# Mutating a minibinder against a putative hydrolase oxidase

The target is a putative hydrolase oxidase from Gammaproteobacteria.

Target sequence: MNNLLLEKIINKKLKNKHTLHDYIPNGLQVEGCSEIYNIVTGVTACRKLLKKSLDYQAHAIIVHHGYFWKNENPKIIGMKRNRLKILLTNDINLYSWHLPLDIHPELGNNVLLGNALNISIQGYITPLVLWGYFKKKIIS

Starting binder sequence: GRPRVLLRSDAPPPLTDDITPEDARAAAQVAAFSPDGRPALTPAERRAIADKLYDIYVNNIRLVRLR

Predicted structure:
């Protein structure tokens, strides 16, 4: 699959009616090879995920927590340098969707996290904040 | 009544390559309040939530192959 087409498909899928100011550039953050076959998905593009992506010979990485956060130091040094070096030298595409992925009513990270934490979801206070009750105590 | 739980995950992730359970918890904000508005999570409950979030954030890595 073409890397720019993949971005368009996911953008169309995550399109929602709420226009939210995000803290990252959503979509394709680091361009790699044009043809994608192996995709690694995860929550955060940390060292462990990048190493796994090399082991899987990934053409693309799709995460919730990517790079280039608002107010981040723009200098490409230290951890940022090491992460970008891995992606660029291995021709790996990095995609990230932050708030669009959080608020999606079926695929949303907040809904999935609520379920994983055994929260009985009762509703939303804002598009970004859900509320409910613990189904049972976290620690007995 | 029962404590109400609030959940959001719009906080930016920590600026470190080695995510700790505390870092994972900071990336997904969870709070609980009693009916009188007081915080309802004990330190042990906060640690248990952090451990579960750490597992979700670090170990949820999947390979998808297109045909």

Every structure and binding outcome described here is a computed prediction, not a measurement.

## 1. Ala28Arg and Val64Leu

Making Ala28Arg and Val64Leu in the starting binder is predicted to be neutral, so the start remains the running best. Arg28 gains a salt bridge with target Asp102, but binder Ser9 and Asp10 lose backbone hydrogen bonds, which may cancel the gain. Leu64 pairs with target Ile39 through its backbone, just as valine does.

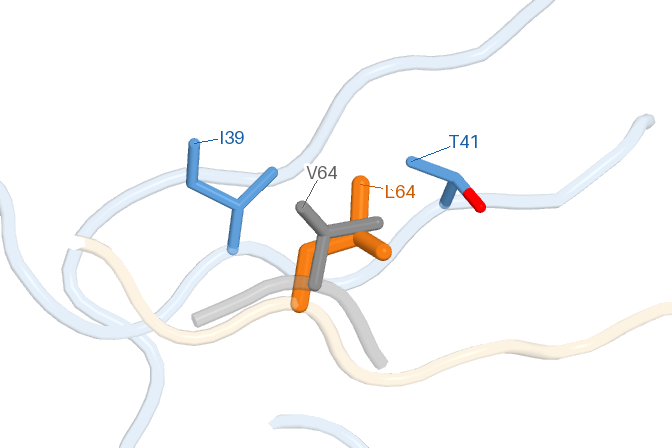
Val64Leu near target Ile39 and Thr41, with the old side chain gray, the new one orange and target residues blue. Only one of the repeated predictions is pictured each time, with dashes for its possible hydrogen bonds; some don't hold up in repeat predictions, and the text doesn't count them.

## 2. Pro3Leu, Glu45Asp and Asn59Pro

Together, Pro3Leu, Glu45Asp and Asn59Pro are predicted to be deleterious and are dropped. No reliable pose emerges to show why. In the running best, Asn59 sits in the second helix and hydrogen-bonds to target Lys48. A proline side chain cannot make that bond and may distort the helix.

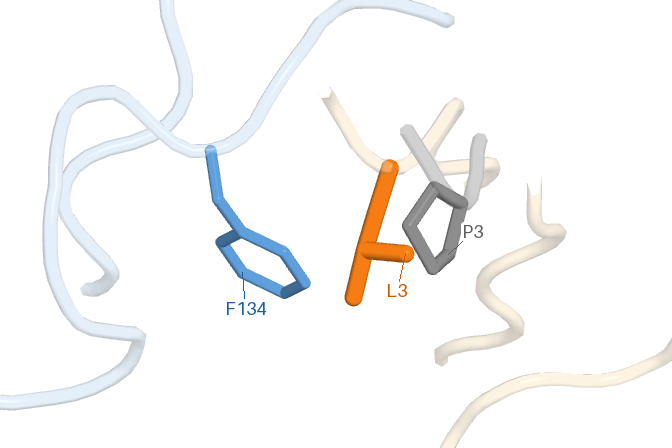
Pro3Leu beside target Phe134.

## 3. Leu53Arg and Val58Glu

The prediction for Leu53Arg with Val58Glu is neutral, and the running best stands. Both add charge to the second helix, where Leu53 grazes target Leu113 and Leu117, and Val58 rests against target Lys48. Glutamate could pair with that lysine, but the binder's placement is too uncertain to tell.

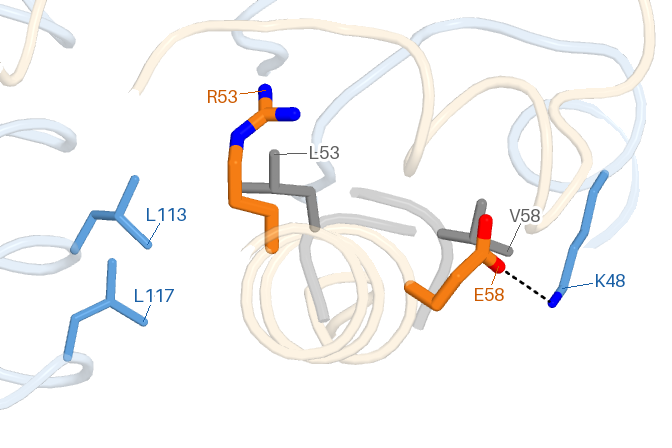
Val58Glu and Leu53Arg with target Lys48, Leu113 and Leu117.

## 4. Ile56Arg and Leu63Phe

Ile56Arg and Leu63Phe are predicted to be harmless but bring no gain, so neither is kept. Helix position 56 exchanges a nonpolar contact with target Leu113 for a hydrogen bond to target Asn109, perhaps an even trade. On the third strand, Phe63 touches the same target residues as leucine, Asn38 and Tyr56.

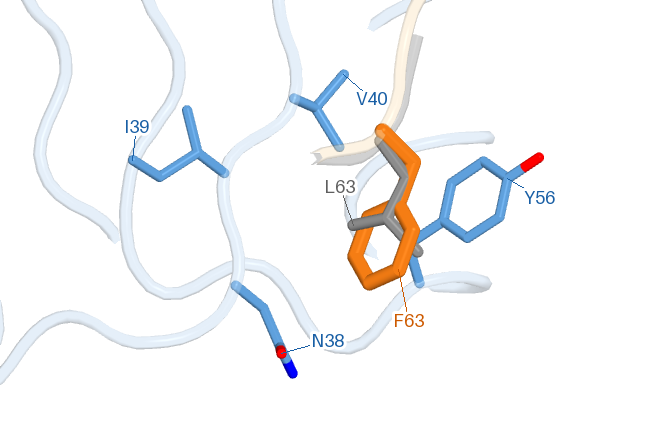
Leu63Phe among target Asn38, Ile39, Val40 and Tyr56.

## 5. Val58Pro and Val64Asp

Combining Val58Pro with Val64Asp is predicted to be harmful, and both are discarded. With no trustworthy structure, the explanation rests on general chemistry. Proline may disrupt the helix beside target Lys48, while aspartate, a poor strand former, may loosen the backbone pairing with target Ile39.

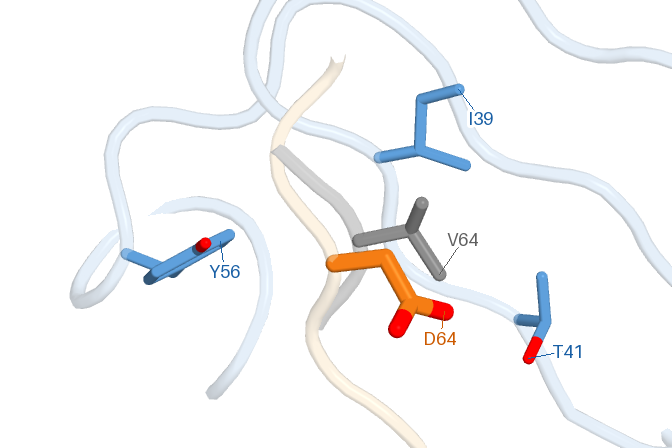
Val64Asp near target Ile39, Thr41 and Tyr56.

## 6. Asp17Gly, Val30Ile and Val64Lys

Asp17Gly, Val30Ile and Val64Lys are predicted to be neutral as a set and are not adopted. Glycine removes the loop carboxylate that forms salt bridges with target Arg47 and Arg83. The contacts do not explain why this carries no apparent cost, and the new pose is uncertain.

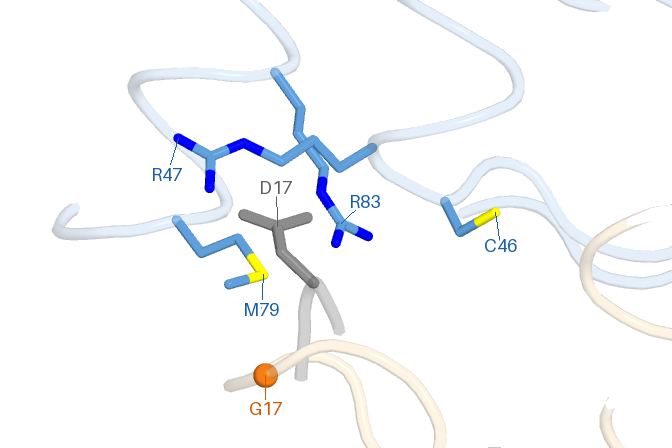
Asp17Gly with target Cys46, Arg47, Met79 and Arg83.

## 7. Ala27Met and Lys52Arg

Ala27Met with Lys52Arg is predicted to be beneficial, making this design the running best. In the first helix, alanine hardly reaches target His65, whereas the longer methionine lies against it. Arg52 preserves lysine's hydrogen bond to the backbone of target Ala116 and its contact with Leu117. The added packing may outweigh contacts lost at binder Ile19 and Val58, though neither mutation is tested alone.

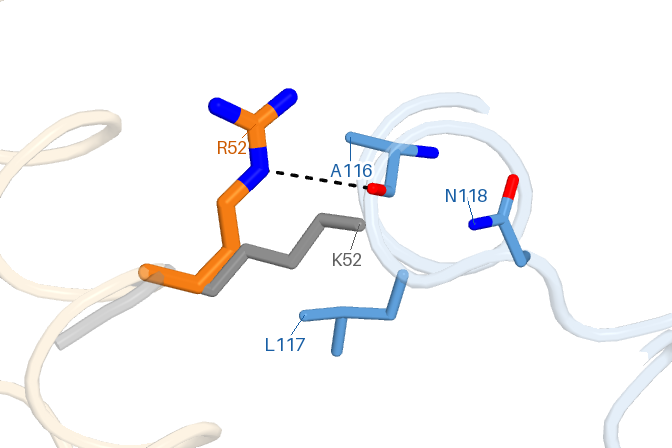
Lys52Arg beside target Ala116, Leu117 and Asn118.

## 8. Arg4Leu, Ile49Met and Ile61Leu

Arg4Leu, Ile49Met and Ile61Leu are predicted to be strongly deleterious, leaving design 7 the running best. All three original residues touch the target: Arg4 at Trp131, Ile49 at Ile138, and Ile61 at Lys48, Leu49 and Lys52. The new shapes may fit less well, but there is no dependable pose to locate the damage.

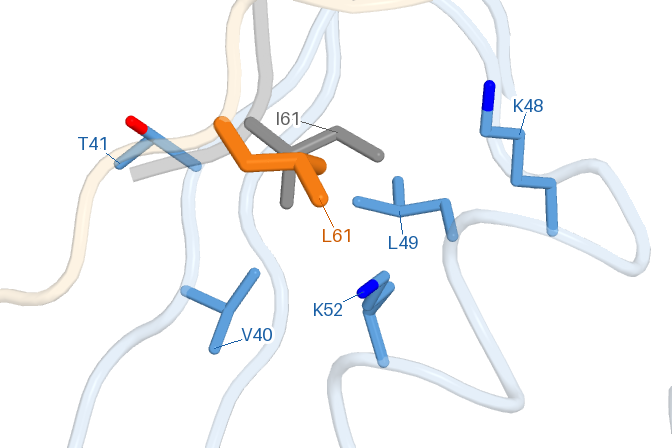
Ile61Leu among target Val40, Thr41, Lys48, Leu49 and Lys52.

## 9. Ser9Gly and Asp10Thr

The loop mutations Ser9Gly and Asp10Thr are predicted to be neutral and are left behind. Glycine gives up serine's side-chain hydrogen bonds to target Asp102 and Asn110, but reaches Asn110 through its backbone. Thr10 keeps the backbone bond to target His98 and adds contact with Leu128, which may compensate.

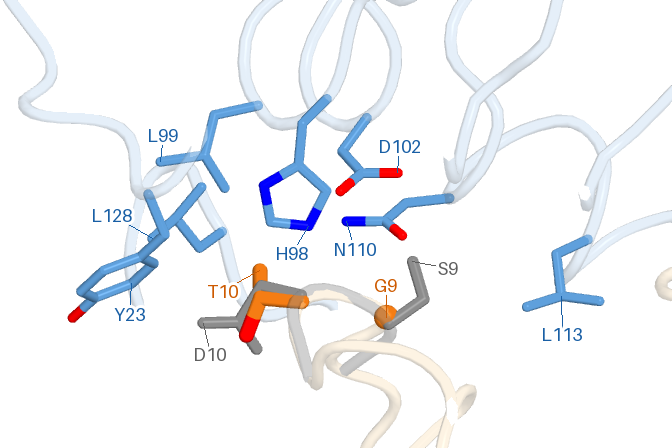
Ser9Gly and Asp10Thr with target residues including His98, Asp102, Asn110 and Leu128.

## 10. Arg4Met and Arg67Tyr

Arg4Met plus Arg67Tyr is predicted to be harmless, without displacing the running best. Methionine lies against target Trp131 as arginine does, suggesting that a long, flexible chain can serve here without a charge. The binder's last residue makes little contact as arginine and none consistently as tyrosine.

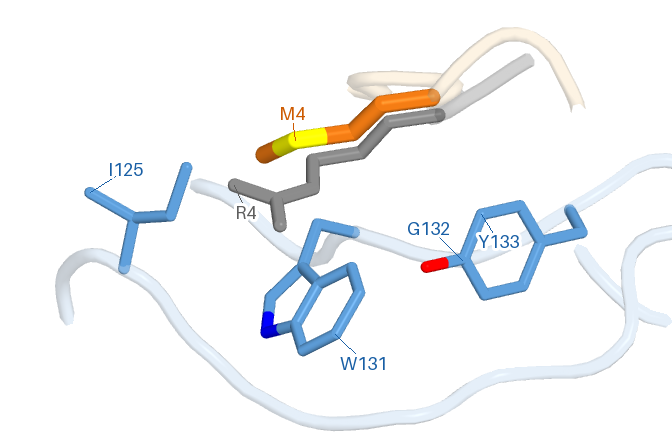
Arg4Met near target Ile125, Trp131, Gly132 and Tyr133.

## 11. Ile19Leu, Ile56Thr and Asn60Pro

A design carrying Ile19Leu, Ile56Thr and Asn60Pro is set aside, as the combination is predicted to be very harmful. Its placement is unreliable, so the cause stays open. Leucine reshapes the side chain touching target Cys46, threonine brings polarity toward target Leu113, and proline may strain the loop leading into the binder's third strand.

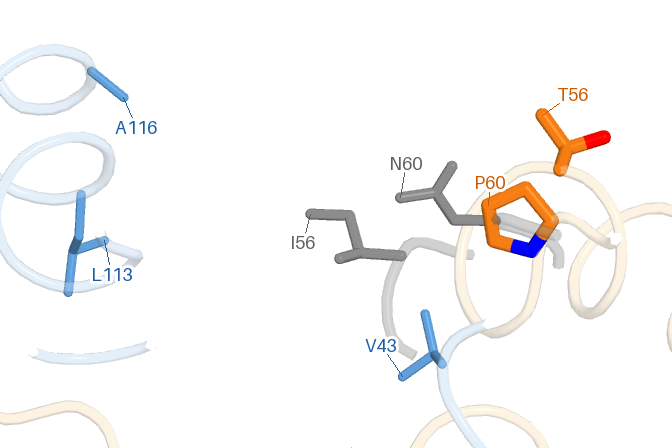
Asn60Pro and Ile56Thr with target Val43, Leu113 and Ala116.

## 12. Ser9Thr, Pro12Arg and Ile56Val

Ser9Thr, Pro12Arg and Ile56Val are predicted to be helpful, and all three join the running best. Thr9 retains the hydrogen bond to target Asp102 and, with its extra methyl group, packs against Asn110 and Leu113, although the bond to Asn110 goes. Arg12 stays on target Trp69 and adds a hydrogen bond to the backbone of Lys70. Val56 still meets target Leu113. The new loop contacts plausibly contribute, but the credit belongs to the set.

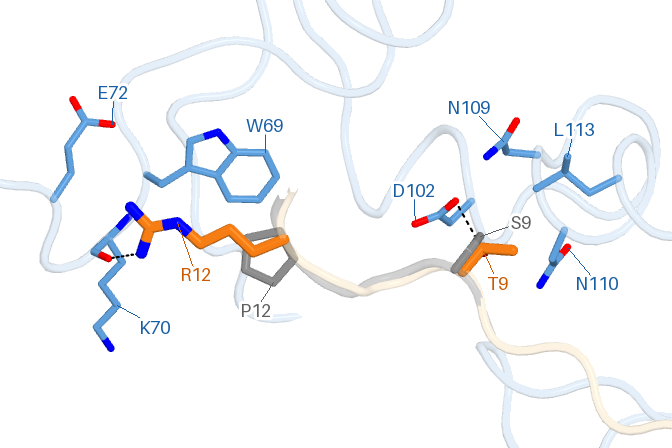
Ser9Thr and Pro12Arg with target residues including Trp69, Lys70, Asp102, Asn110 and Leu113.

## 13. Thr9Val, Leu41Met and Arg67Met

The predicted effect of Thr9Val, Leu41Met and Arg67Met is strongly deleterious, so design 12 stays. No convincing pose is found. Valine puts a methyl where threonine's hydroxyl bonds to target Asp102. Since glycine is tolerated here in design 9, nonpolar bulk beside the carboxylate may matter more than the missing bond. Met41 could also disturb packing against target Phe134.

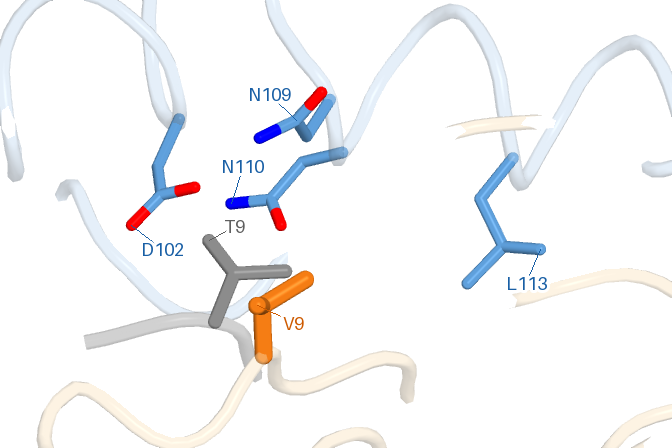
Thr9Val near target Asp102, Asn109, Asn110 and Leu113.

## 14. Ala11Gly and Leu53Arg

Ala11Gly and Leu53Arg are predicted to be very harmful together and are dropped. The complex cannot be modelled with confidence. Glycine may loosen the loop near target His65, and arginine replaces a nonpolar contact with target Leu117. Leu53Arg also appears in the neutral design 3, so any cost it has seems to depend on the surrounding sequence.

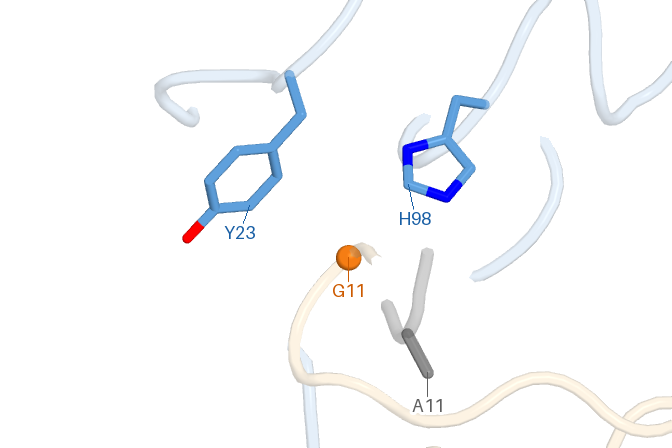
Ala11Gly with target Tyr23 and His98.

## 15. Leu6Phe and Ile19His

Pairing Leu6Phe with Ile19His is predicted to be highly beneficial and gives a new running best. On the first strand, the broader phenylalanine touches target Ile125 as well as Trp131. In the loop, His19 gives up isoleucine's contact with target Cys46 but hydrogen-bonds to Thr44. Binder Leu7 and Thr9 also gain contacts with target Asn110, while some packing on target Leu113 is lost. Both mutations appear to suit their surroundings, and their contributions cannot be separated.

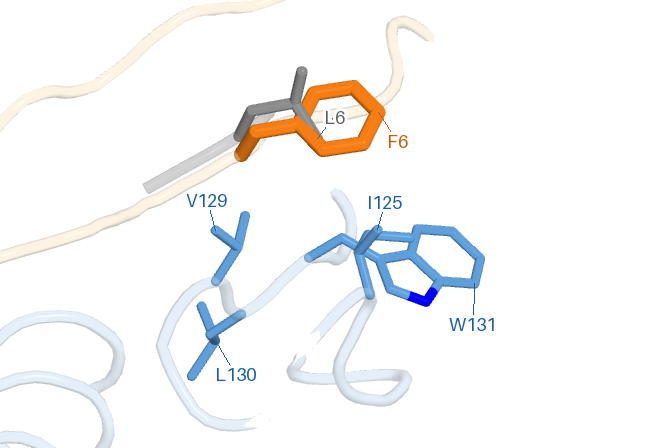
Leu6Phe beside target Ile125, Val129, Leu130 and Trp131.

## 16. Pro13Thr and Ile61Leu

Pro13Thr with Ile61Leu is predicted to be strongly deleterious, and the running best is unchanged. Proline's ring rests on target His65 and Trp69, whereas threonine only brushes Trp69. Leu61 trades target Lys48 for Val40, and binder Asp10 and His19 lose hydrogen bonds. Ile61Leu also features in design 8, hinting that branching matters here, though it is never tested alone.

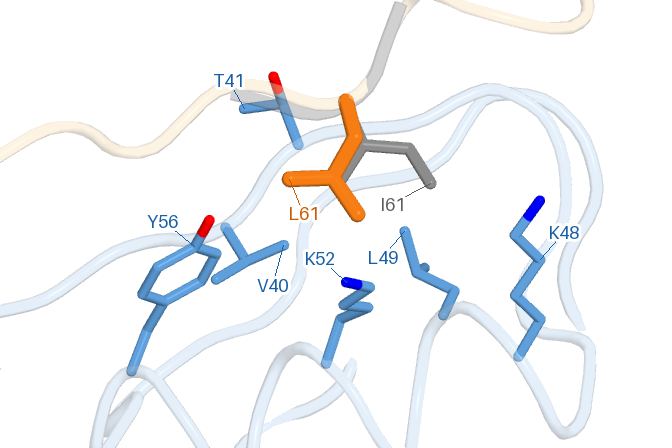
Ile61Leu with target Val40, Thr41, Lys48, Leu49, Lys52 and Tyr56.

## 17. Asp17Leu and Arg65Trp

Introducing Asp17Leu and Arg65Trp is predicted to be very harmful, so neither is retained. Leucine cannot form the salt bridges to target Arg47 and Arg83, and lies against target Tyr67 instead. Position 65 leaves target Tyr37 and Asn38 for Ile10, Ile39 and Ile62, while binder Leu66 loses part of its packing. These changes suggest that the hydrophobic replacements shift the binder into a poorer arrangement.

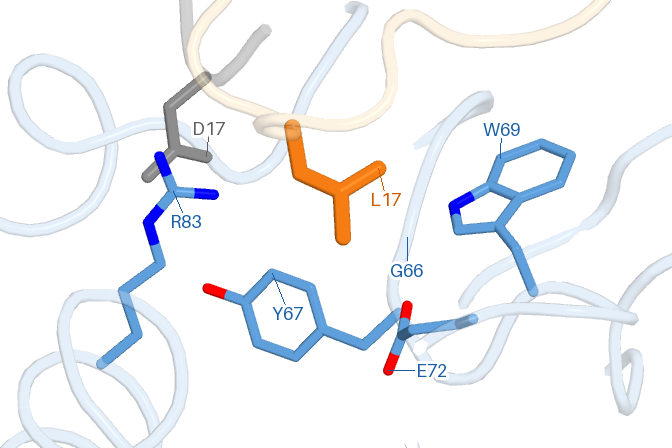
Asp17Leu, with the old binder laid onto the new pose, near target Gly66, Tyr67, Trp69, Glu72 and Arg83.

## 18. Ala32Leu and Glu45Gln

For Ala32Leu with Glu45Gln, the prediction is strongly deleterious, and both are discarded. Helix position 45 loses most of its contact with target Ile139, while strand position 32 hardly meets the target in either form. Binder Asp17 also loses its salt bridge and backbone bond to target Arg47. The larger leucine may disturb the binder's own fold, but the local contacts do not explain so large an effect.

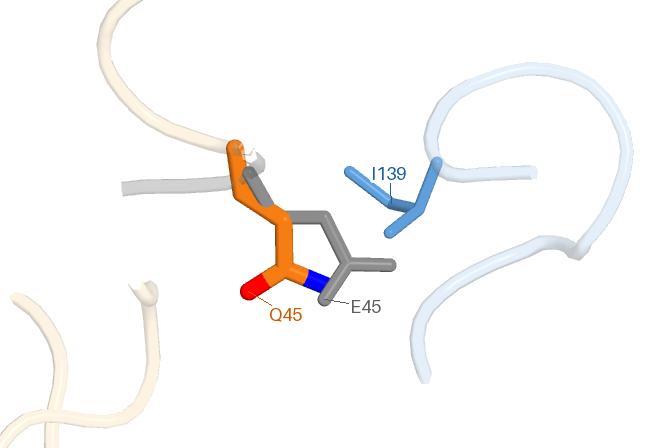
Glu45Gln beside target Ile139.

## The resulting binder

Design 15 is the best overall and is predicted to be far better than the start. It carries Leu6Phe, Ser9Thr, Pro12Arg, Ile19His, Ala27Met, Lys52Arg and Ile56Val.

Final sequence: GRPRVFLRTDARPPLTDDHTPEDARAMAQVAAFSPDGRPALTPAERRAIADRLYDVYVNNIRLVRLR

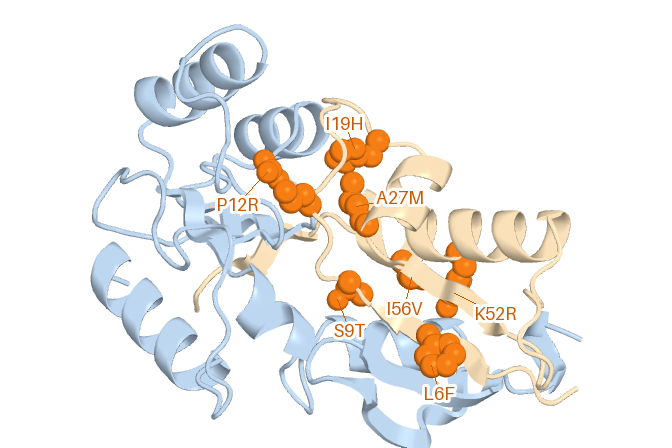
The final complex, with the target pale blue, the binder pale orange and side chains that differ from the start as orange spheres.

## What this target wants from a binder

The predictions favor a binder that pairs two strands with the target's backbone: binder Val5 and Leu7 with target Gly132 and Leu130, and binder Arg62, Val64 and the adjoining Leu66 with target Thr41, Ile39 and Tyr37. Side-chain preferences are less certain, because every mutation comes in a group.

For packing, the favored binder has a long side chain at position 4 and an aromatic ring at 6 against target Trp131, methionine at 27 and proline at 13 against target His65, and isoleucine at 61 against the target helix bearing Leu49.

Its loops supply polar partners: threonine at 9 for target Asp102 and Asn110, arginine at 12 for the backbone of target Lys70, aspartate at 17 for target Arg47 and Arg83, and histidine at 19 for target Thr44.

The predictions disfavor designs with proline at binder positions 58 to 60, branched nonpolar residues at 9 or 17, or added bulk at 32. They also advise caution with swaps that look mild, since both designs containing Ile61Leu fare far worse than the running best.